# Substitutions in a nanobody against a MarR-type protein

The starting design is a 122-residue nanobody that sits against a bacterial HTH marR-type domain-containing protein, mainly through CDR2 and CDR3.

Target sequence: MSPSSVKPSTARNQVNVIDLKKLDPLDDALALMYFGWRGMTRAADEYLATVGLSRVHHRILYAVLRGDGITMSDLLAILQISKQALHRPMKQLLDEGYVAVKRDPARHRFKILELTPAGRTVERIASGHERKIMARAFKKAGAGSQAAWSAVMAEAARD

Starting design: QVQLQESGGGLVQAGGSLRLSCAAAGRISTLVDIGWFRQAPGKEREFVGTMRRSTGRTYYADSVKGRFIISRDNAKNTVYLQMNSLKPEDTAVYYCAASNWLFRTTLLVNYWGQGTQVTVSS

Predicted starting complex, target first:
Amino acid sequence: MSPSSVKPSTARNQVNVIDLKKLDPLDDALALMYFGWRGMTRAADEYLATVGLSRVHHRILYAVLRGDGITMSDLLAILQISKQALHRPMKQLLDEGYVAVKRDPARHRFKILELTPAGRTVERIASGHERKIMARAFKKAGAGSQAAWSAVMAEAARD
Amino acid sequence: QVQLQESGGGLVQAGGSLRLSCAAAGRISTLVDIGWFRQAPGKEREFVGTMRRSTGRTYYADSVKGRFIISRDNAKNTVYLQMNSLKPEDTAVYYCAASNWLFRTTLLVNYWGQGTQVTVSS
């Protein structure tokens, strides 16, 4: 069904007009999830590219740092990815000296992952970019926005 | 789904000890951390300590280090909180908590128990 409104920028492409008012009322929330995540990560991803890394590497660095002594199997569980999907980015992080494997000093039979000083620096800078964007967004959205956003995101993340 | 059931709360004298239990049931194989929070009257729920299920490694809030010990019995799928040298300030409802993620705040907790009251008399 052709919508009653026509966008002026699409004179040659008018055949693709979509009536957005017939979509589910939550479709904007779905779109904002995608665009918000892209906006939050953009500066961090640009930084990561300058050191030859990508989004998946930051996910690994973040989990290893915050996990404070996680195993490879913990990492797979946290990231919810296959062993095969983890193999190449992890090999790069190990080979380039961002992550190290060590024995757990308290439980010697377990091998754990730790960030090297270089890995901690990369993670801190990448997360710093993301925190800056989120802090600005919460400030602009006003009092109570961070608490509301956190409650929504925590519920969406529930299993 | 995961279900958590606490037990072992009660009244205890200052300086005494108490052990809480948390029995876990359901899809527990996907959990990364299982541990404890507490909520004193009029205060926000605060982190007490957690155990990494894979290794048994434990992490504690500064306020309880050296006095509280988290342990487990894998045969019973039960995590314990041994509370020693109790103080009136430890009076709170204690909650078992579990997550498929690492937690130190309530926001990343996926599953909560019902809570068990601990009261420390002076």

Numbering is sequential along each chain, with no antibody scheme applied. CDR2 hydrogen-bonds to target loop residues Gly67, Asp68 and Arg107 and to helical Asp74. In CDR3, Trp101 and Leu102 cover a patch around target Tyr62 and Ile78, while Leu107 and Tyr111 reach target Ser150 and Asp159. All structures and effects here come from computation, not experiment.

## Step 1: Leu31→Met and Asn110→Ile

Binder Leu31 in CDR1 has no stable target contact, and Asn110 in CDR3 only grazes target Ala157 and Arg158. With these substitutions, predicted affinity increases, and the variant becomes the working design.

Met31 stays uninvolved, while Ile110 rests against target Arg158, plausibly using the nonpolar part of that long side chain. This step alone cannot divide the credit.

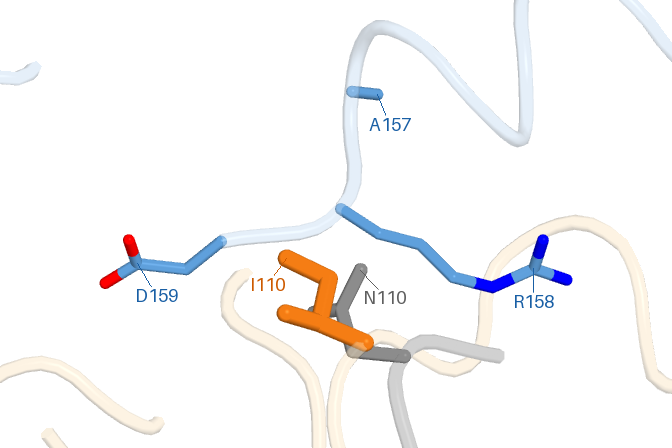
Asn110→Ile near target Ala157, Arg158 and Asp159, with the old side chain gray, the new one orange and target residues blue. Each close-up shows one of several predicted models, with close polar atoms joined by dashes; a bond that most other predictions lack is treated as absent in the text.

## Step 2: Ser54→Ile and Tyr111→His

Ser54 in CDR2 hydrogen-bonds to target Asp74, and Tyr111 both bonds to and leans on target Asp159. With this pair, modelled binding weakens sharply, so neither is kept.

Ile54 touches target Ser73 and Phe110 but lacks the hydrogen bond, and His111 loses its hold. Removing hydroxyl partners from the target's aspartates probably explains the drop.

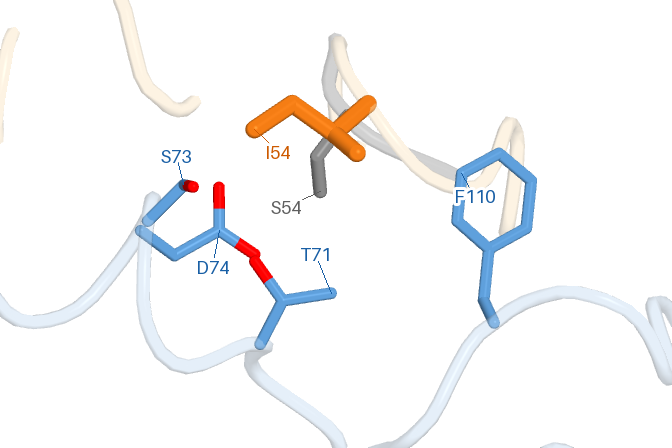
Ser54→Ile beside target Ser73, Asp74 and Phe110.

## Step 3: Thr55→Arg and Asn100→Gly

Thr55 in CDR2 touches target Phe110 and bonds through its backbone to target Arg107. Asn100 in CDR3 skims target Ala77, Ile78 and Gln80. The resulting variant is predicted to bind more loosely than the working design and is dropped.

Arg55 gains a salt bridge to target Asp104 and bonds to the target backbone at Asp68 and Gly69, while binder Gly56 loses its bond to target Arg107. The cost of ordering an arginine, or glycine's flexibility, may outweigh those gains.

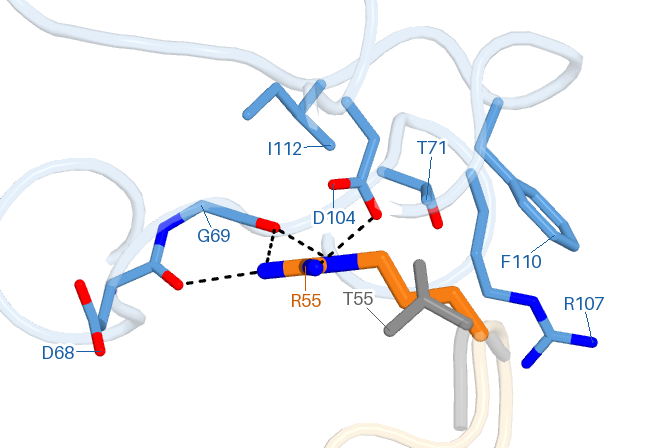
Thr55→Arg among target Asp68, Gly69, Asp104, Arg107 and Phe110.

## Step 4: Ile28→Thr

Ile28 in CDR1 makes no lasting contact with the target. If threonine is put here, the target is expected to find the binder a tighter partner, and Thr28 is carried forward.

Thr28 makes no lasting contact either, so the contacts do not explain the gain.

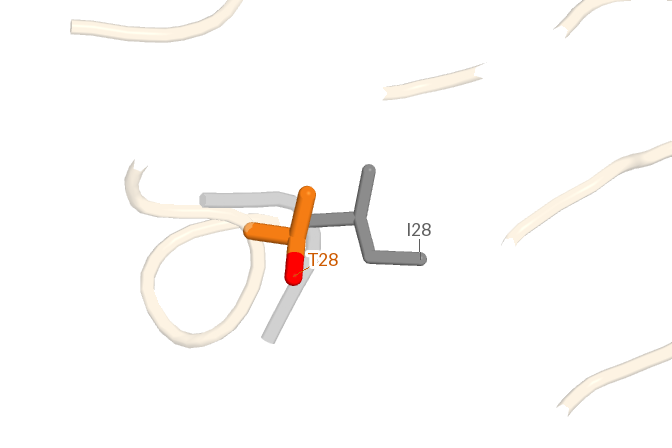
Ile28→Thr, with no target residue close enough to draw.

## Step 5: Thr30→Arg and Thr55→Ile

Thr30 in CDR1 brushes target Ala77 and Gln80, and binder Thr55 still meets target Arg107 and Phe110. Swapped into the working design, the pair boosts predicted binding, and both stay.

Each new residue keeps its predecessor's contacts. Elsewhere, binder Thr106 gains a backbone hydrogen bond to target Arg158, and binder Leu107 reaches target Ala154. Isoleucine may suit the aromatic ring of target Phe110, but neither substitution is tested alone.

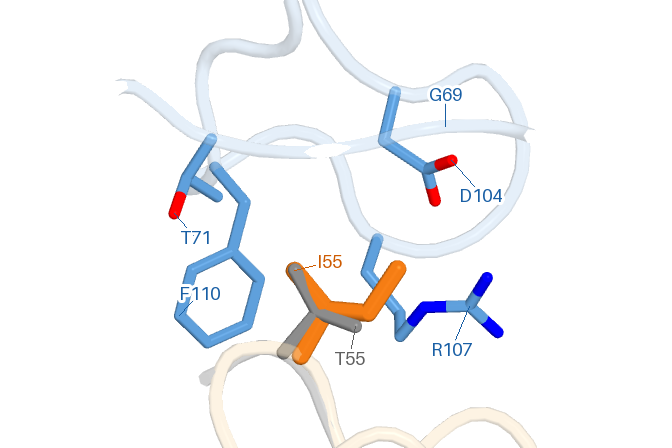
Thr55→Ile beside target Asp104, Arg107 and Phe110.

## Step 6: Arg52→Pro and Asn100→Thr

Arg52 in CDR2 hydrogen-bonds to the target backbone at Gly67, Asp68 and Gly69, while binder Asn100 lies loosely by target Ile78. With these substitutions, affinity is expected to fall steeply, and the working design stands.

The variant cannot be reliably placed on the target. Proline has no hydrogen-bond donors and constrains the backbone, making it the likelier cause, though Thr100 may contribute.

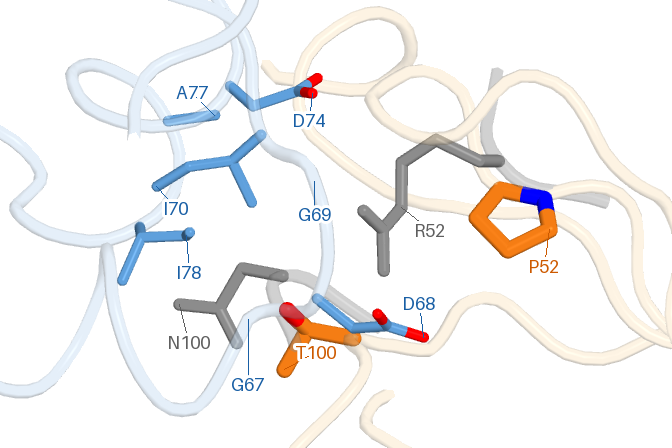
Arg52→Pro and Asn100→Thr laid onto the earlier design's pose, near target Gly67, Asp68, Gly69 and Ile78.

## Step 7: Trp101→Ser and Leu102→Asn

Binder Trp101 spreads across target Tyr62, Ala63, Arg66, Gly67 and Ile78, and its neighbor Leu102 touches target Gly67. With both replaced, computed binding weakens greatly, and the pair is discarded.

Ser101 has no stable contact, while Asn102 bonds to the backbone of target Arg66. Serine is probably much too small and polar to replace the broad indole ring.

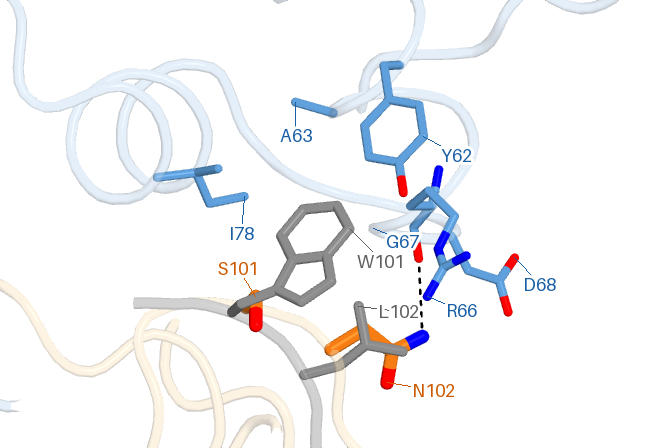
Trp101→Ser and Leu102→Asn facing target Tyr62, Arg66, Gly67 and Ile78.

## Step 8: Ile55→Asp and Trp101→Tyr

Binder Ile55 lies against target Phe110, and Trp101 covers the target's Tyr62 patch. This variant is a far looser predicted binder than the working design and is not kept.

Asp55 puts negative charge near target Asp74 and Asp104, and Tyr101 retains only target Tyr62 and Ile78. Repulsion and reduced coverage could both contribute.

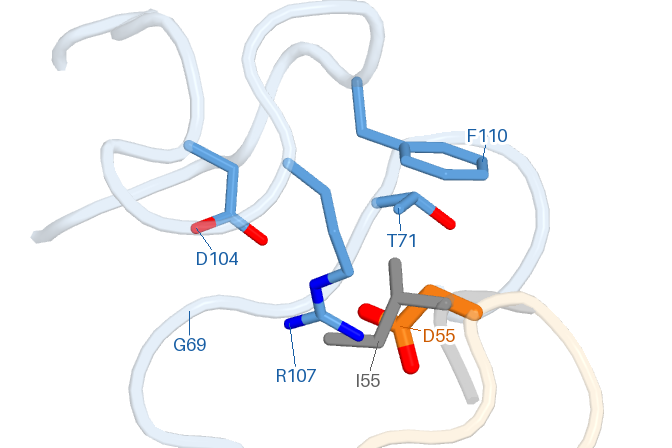
Ile55→Asp near target Asp104, Arg107 and Phe110.

## Step 9: Ile55→Leu and Leu102→Asn

Binder Ile55 and Leu102 rest on target Phe110 and Gly67, respectively. If both are replaced, the target is predicted to find the binder about as tight a partner, so the working design stays.

Leu55 contacts target Asp104, Phe110 and Ile112, and Asn102 again bonds to the backbone of target Arg66. Unless their effects cancel, both are tolerated, which points to Trp101→Ser as the main problem in step 7.

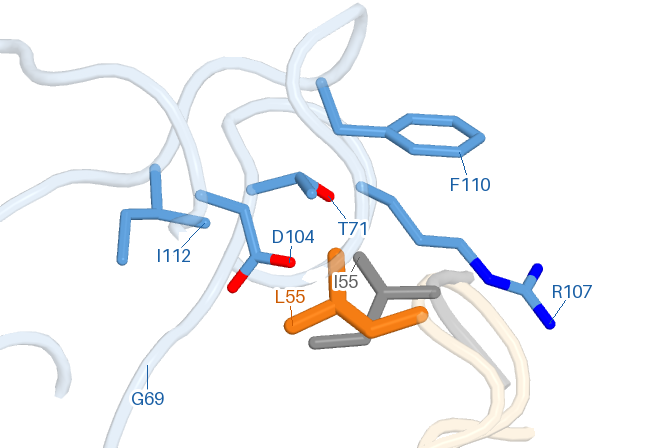
Ile55→Leu beside target Asp104, Phe110 and Ile112.

## Step 10: Ser54→Arg and Leu107→Gln

Binder Ser54 bonds to target Asp74, and binder Leu107 sits on helical target residues Ser150 and Ala154. Introduced into the working design, the pair severely impairs modelled binding and is dropped.

Arg54 forms a salt bridge with target Asp74, but Gln107 hardly reaches the helix, and binder Thr106 loses its bond to target Arg158. Lost nonpolar contact, crowding at binder position 54, or both may be responsible.

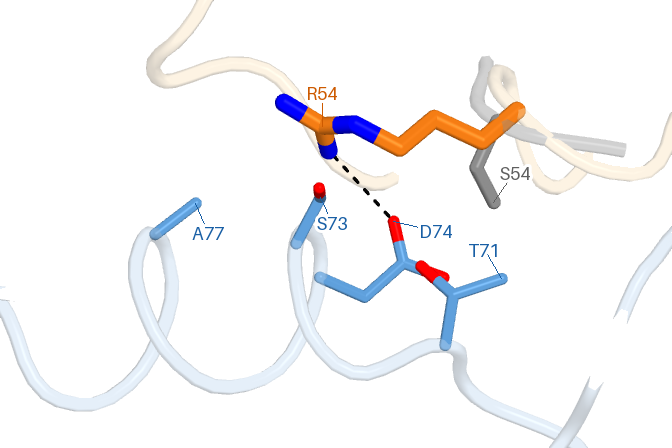
Ser54→Arg beside target Ser73, Asp74 and Ala77.

## Step 11: Ile110→Asn

Binder Ile110 rests against target Arg158. On reverting it to asparagine, predicted affinity decreases sharply, so isoleucine stays.

Asn110 makes only glancing contact, and binder Thr106 loses its bond to target Arg158. This isolates one substitution from step 1: in the present design Ile110 matters, probably by seating this stretch of CDR3.

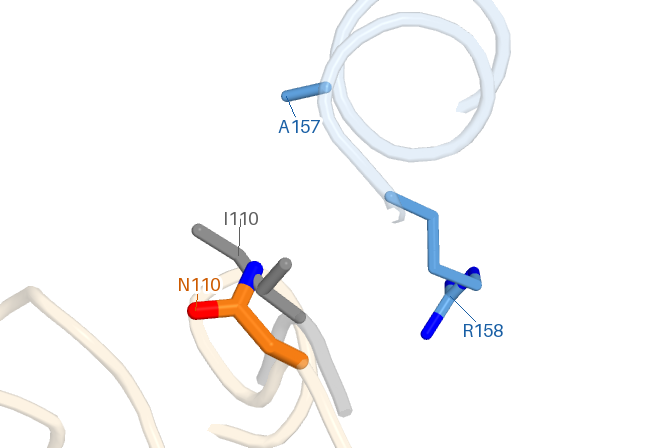
Ile110→Asn beside target Ala157 and Arg158.

## Step 12: Leu102→Phe

Binder Leu102 touches target Gly67. With phenylalanine, computed binding weakens, and leucine is retained.

Phe102 also reaches target Arg66, Ile70 and Ile78, while binder Trp101 loses target Gly67. The rigid ring may crowd its neighbor, although that lost contact recurs in unrelated variants and is weak evidence.

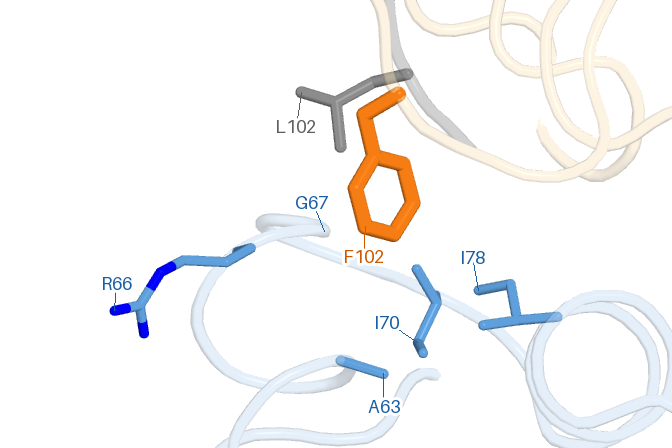
Leu102→Phe among target Arg66, Gly67, Ile70 and Ile78.

## Step 13: Ile55→Thr and Leu102→Phe

Binder Ile55 meets target Arg107 and Phe110, and Leu102 meets target Gly67. The resulting binder is modelled as looser than the working design and is set aside.

Thr55 keeps isoleucine's contacts, and Phe102 lies on target Arg66 and Gly67. Since Phe102 alone already lowers predicted binding, this says little about Thr55.

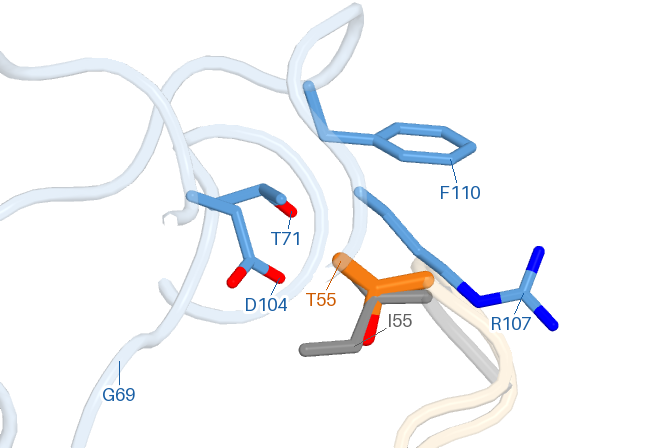
Ile55→Thr near target Asp104, Arg107 and Phe110.

## Step 14: Thr106→Arg

Thr106 in CDR3 bonds through its backbone to target Arg158. If arginine goes here, the target is expected to find the binder a looser partner, so threonine remains.

Arg106 only grazes target Arg158, and binder Leu107 slips off target Ser150. The longer side chain may shift the loop, which would explain why even a backbone bond is lost.

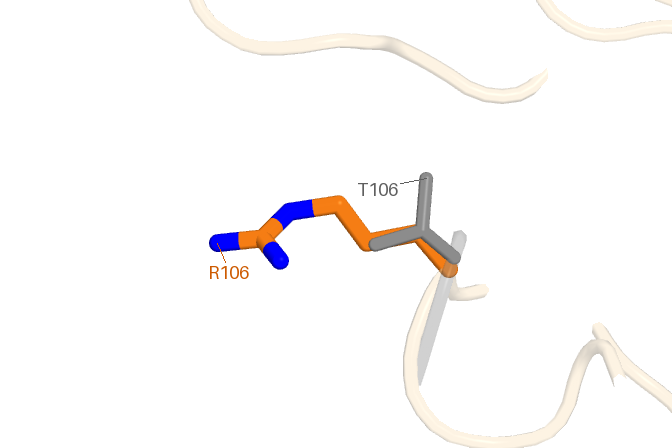
Thr106→Arg, with no target residue within drawing range.

## Step 15: Arg52→Asp

Binder Arg52 holds the target backbone from Gly67 to Gly69. Placed in the working design, aspartate drastically impairs predicted binding and is rejected.

As in step 6, no dependable binding arrangement emerges, now with only this position changed. Aspartate cannot donate arginine's hydrogen bonds and is probably repelled by target Asp68 and Asp74.

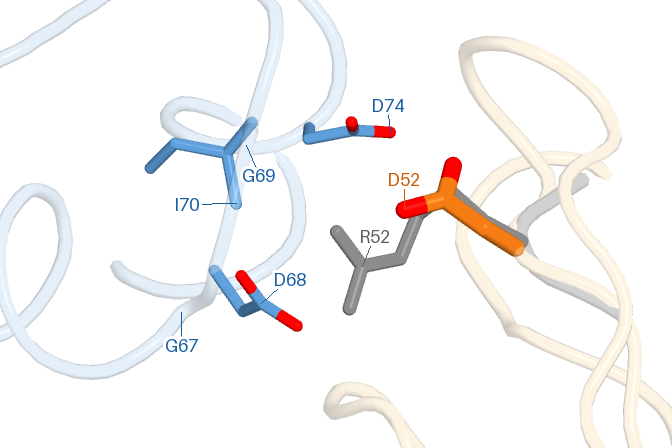
Arg52→Asp laid onto the earlier design's pose, near target Gly67, Asp68, Gly69 and Asp74.

## Step 16: Ile55→Pro

Binder Ile55 touches target Phe110 and makes a backbone bond to target Arg107. With proline, affinity is predicted to drop greatly, and isoleucine stays.

Pro55 keeps both contacts and adds target Asp104 and Ile112, but binder Arg52 loses its bonds to target Asp68 and Gly69. Leu55 reaches the same residues in step 9 without apparent harm, so proline probably distorts CDR2.

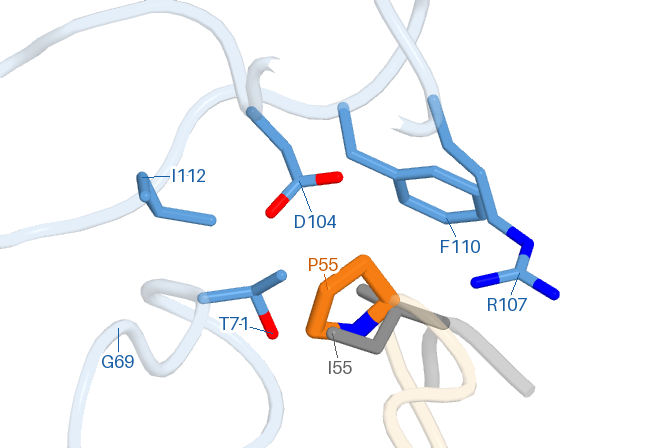
Ile55→Pro among target Asp104, Arg107, Phe110 and Ile112.

## The resulting design

The best design is the one from step 5, carrying Ile28→Thr, Thr30→Arg, Leu31→Met, Thr55→Ile and Asn110→Ile. It is predicted to bind far better than the start, with a confidently modelled interface.

Final design: QVQLQESGGGLVQAGGSLRLSCAAAGRTSRMVDIGWFRQAPGKEREFVGTMRRSIGRTYYADSVKGRFIISRDNAKNTVYLQMNSLKPEDTAVYYCAASNWLFRTTLLVIYWGQGTQVTVSS

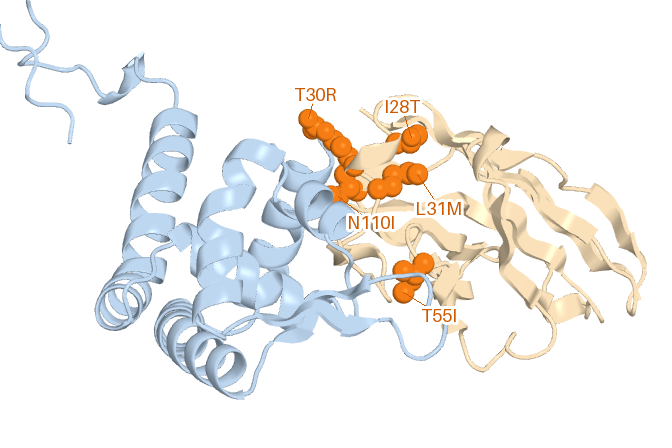
The whole final complex, with the target pale blue, the binder pale orange and side chains that differ from the start as orange spheres.

## What this target wants from a binder

In CDR2, the predictions favor Arg52 donating hydrogen bonds to the target's Gly67–Gly69 loop, alongside binder Arg57, which pairs with target Asp68 but is never varied. Binder position 55 appears to suit isoleucine or leucine against target Phe110. Paired substitutions suggest keeping the small hydroxyl of binder Ser54 for target Asp74.

In CDR3, they favor nonpolar side chains: Trp101 over target Tyr62 and Ile78, Leu107 on target Ser150 and Ala154, and Ile110 against target Arg158. Of these, only Ile110 is tested alone. Binder position 102 takes leucine and apparently asparagine, and Thr106 supplies a backbone bond. In CDR1, Thr28 helps for reasons the contacts do not reveal.

The predictions disfavor aspartate at binder position 52, proline at 55, phenylalanine at 102 and arginine at 106. Paired substitutions also argue against proline at 52, negative charge at 55 and a smaller residue at 101. Added contacts alone are a poor guide, since several variants gain them and still lose predicted affinity.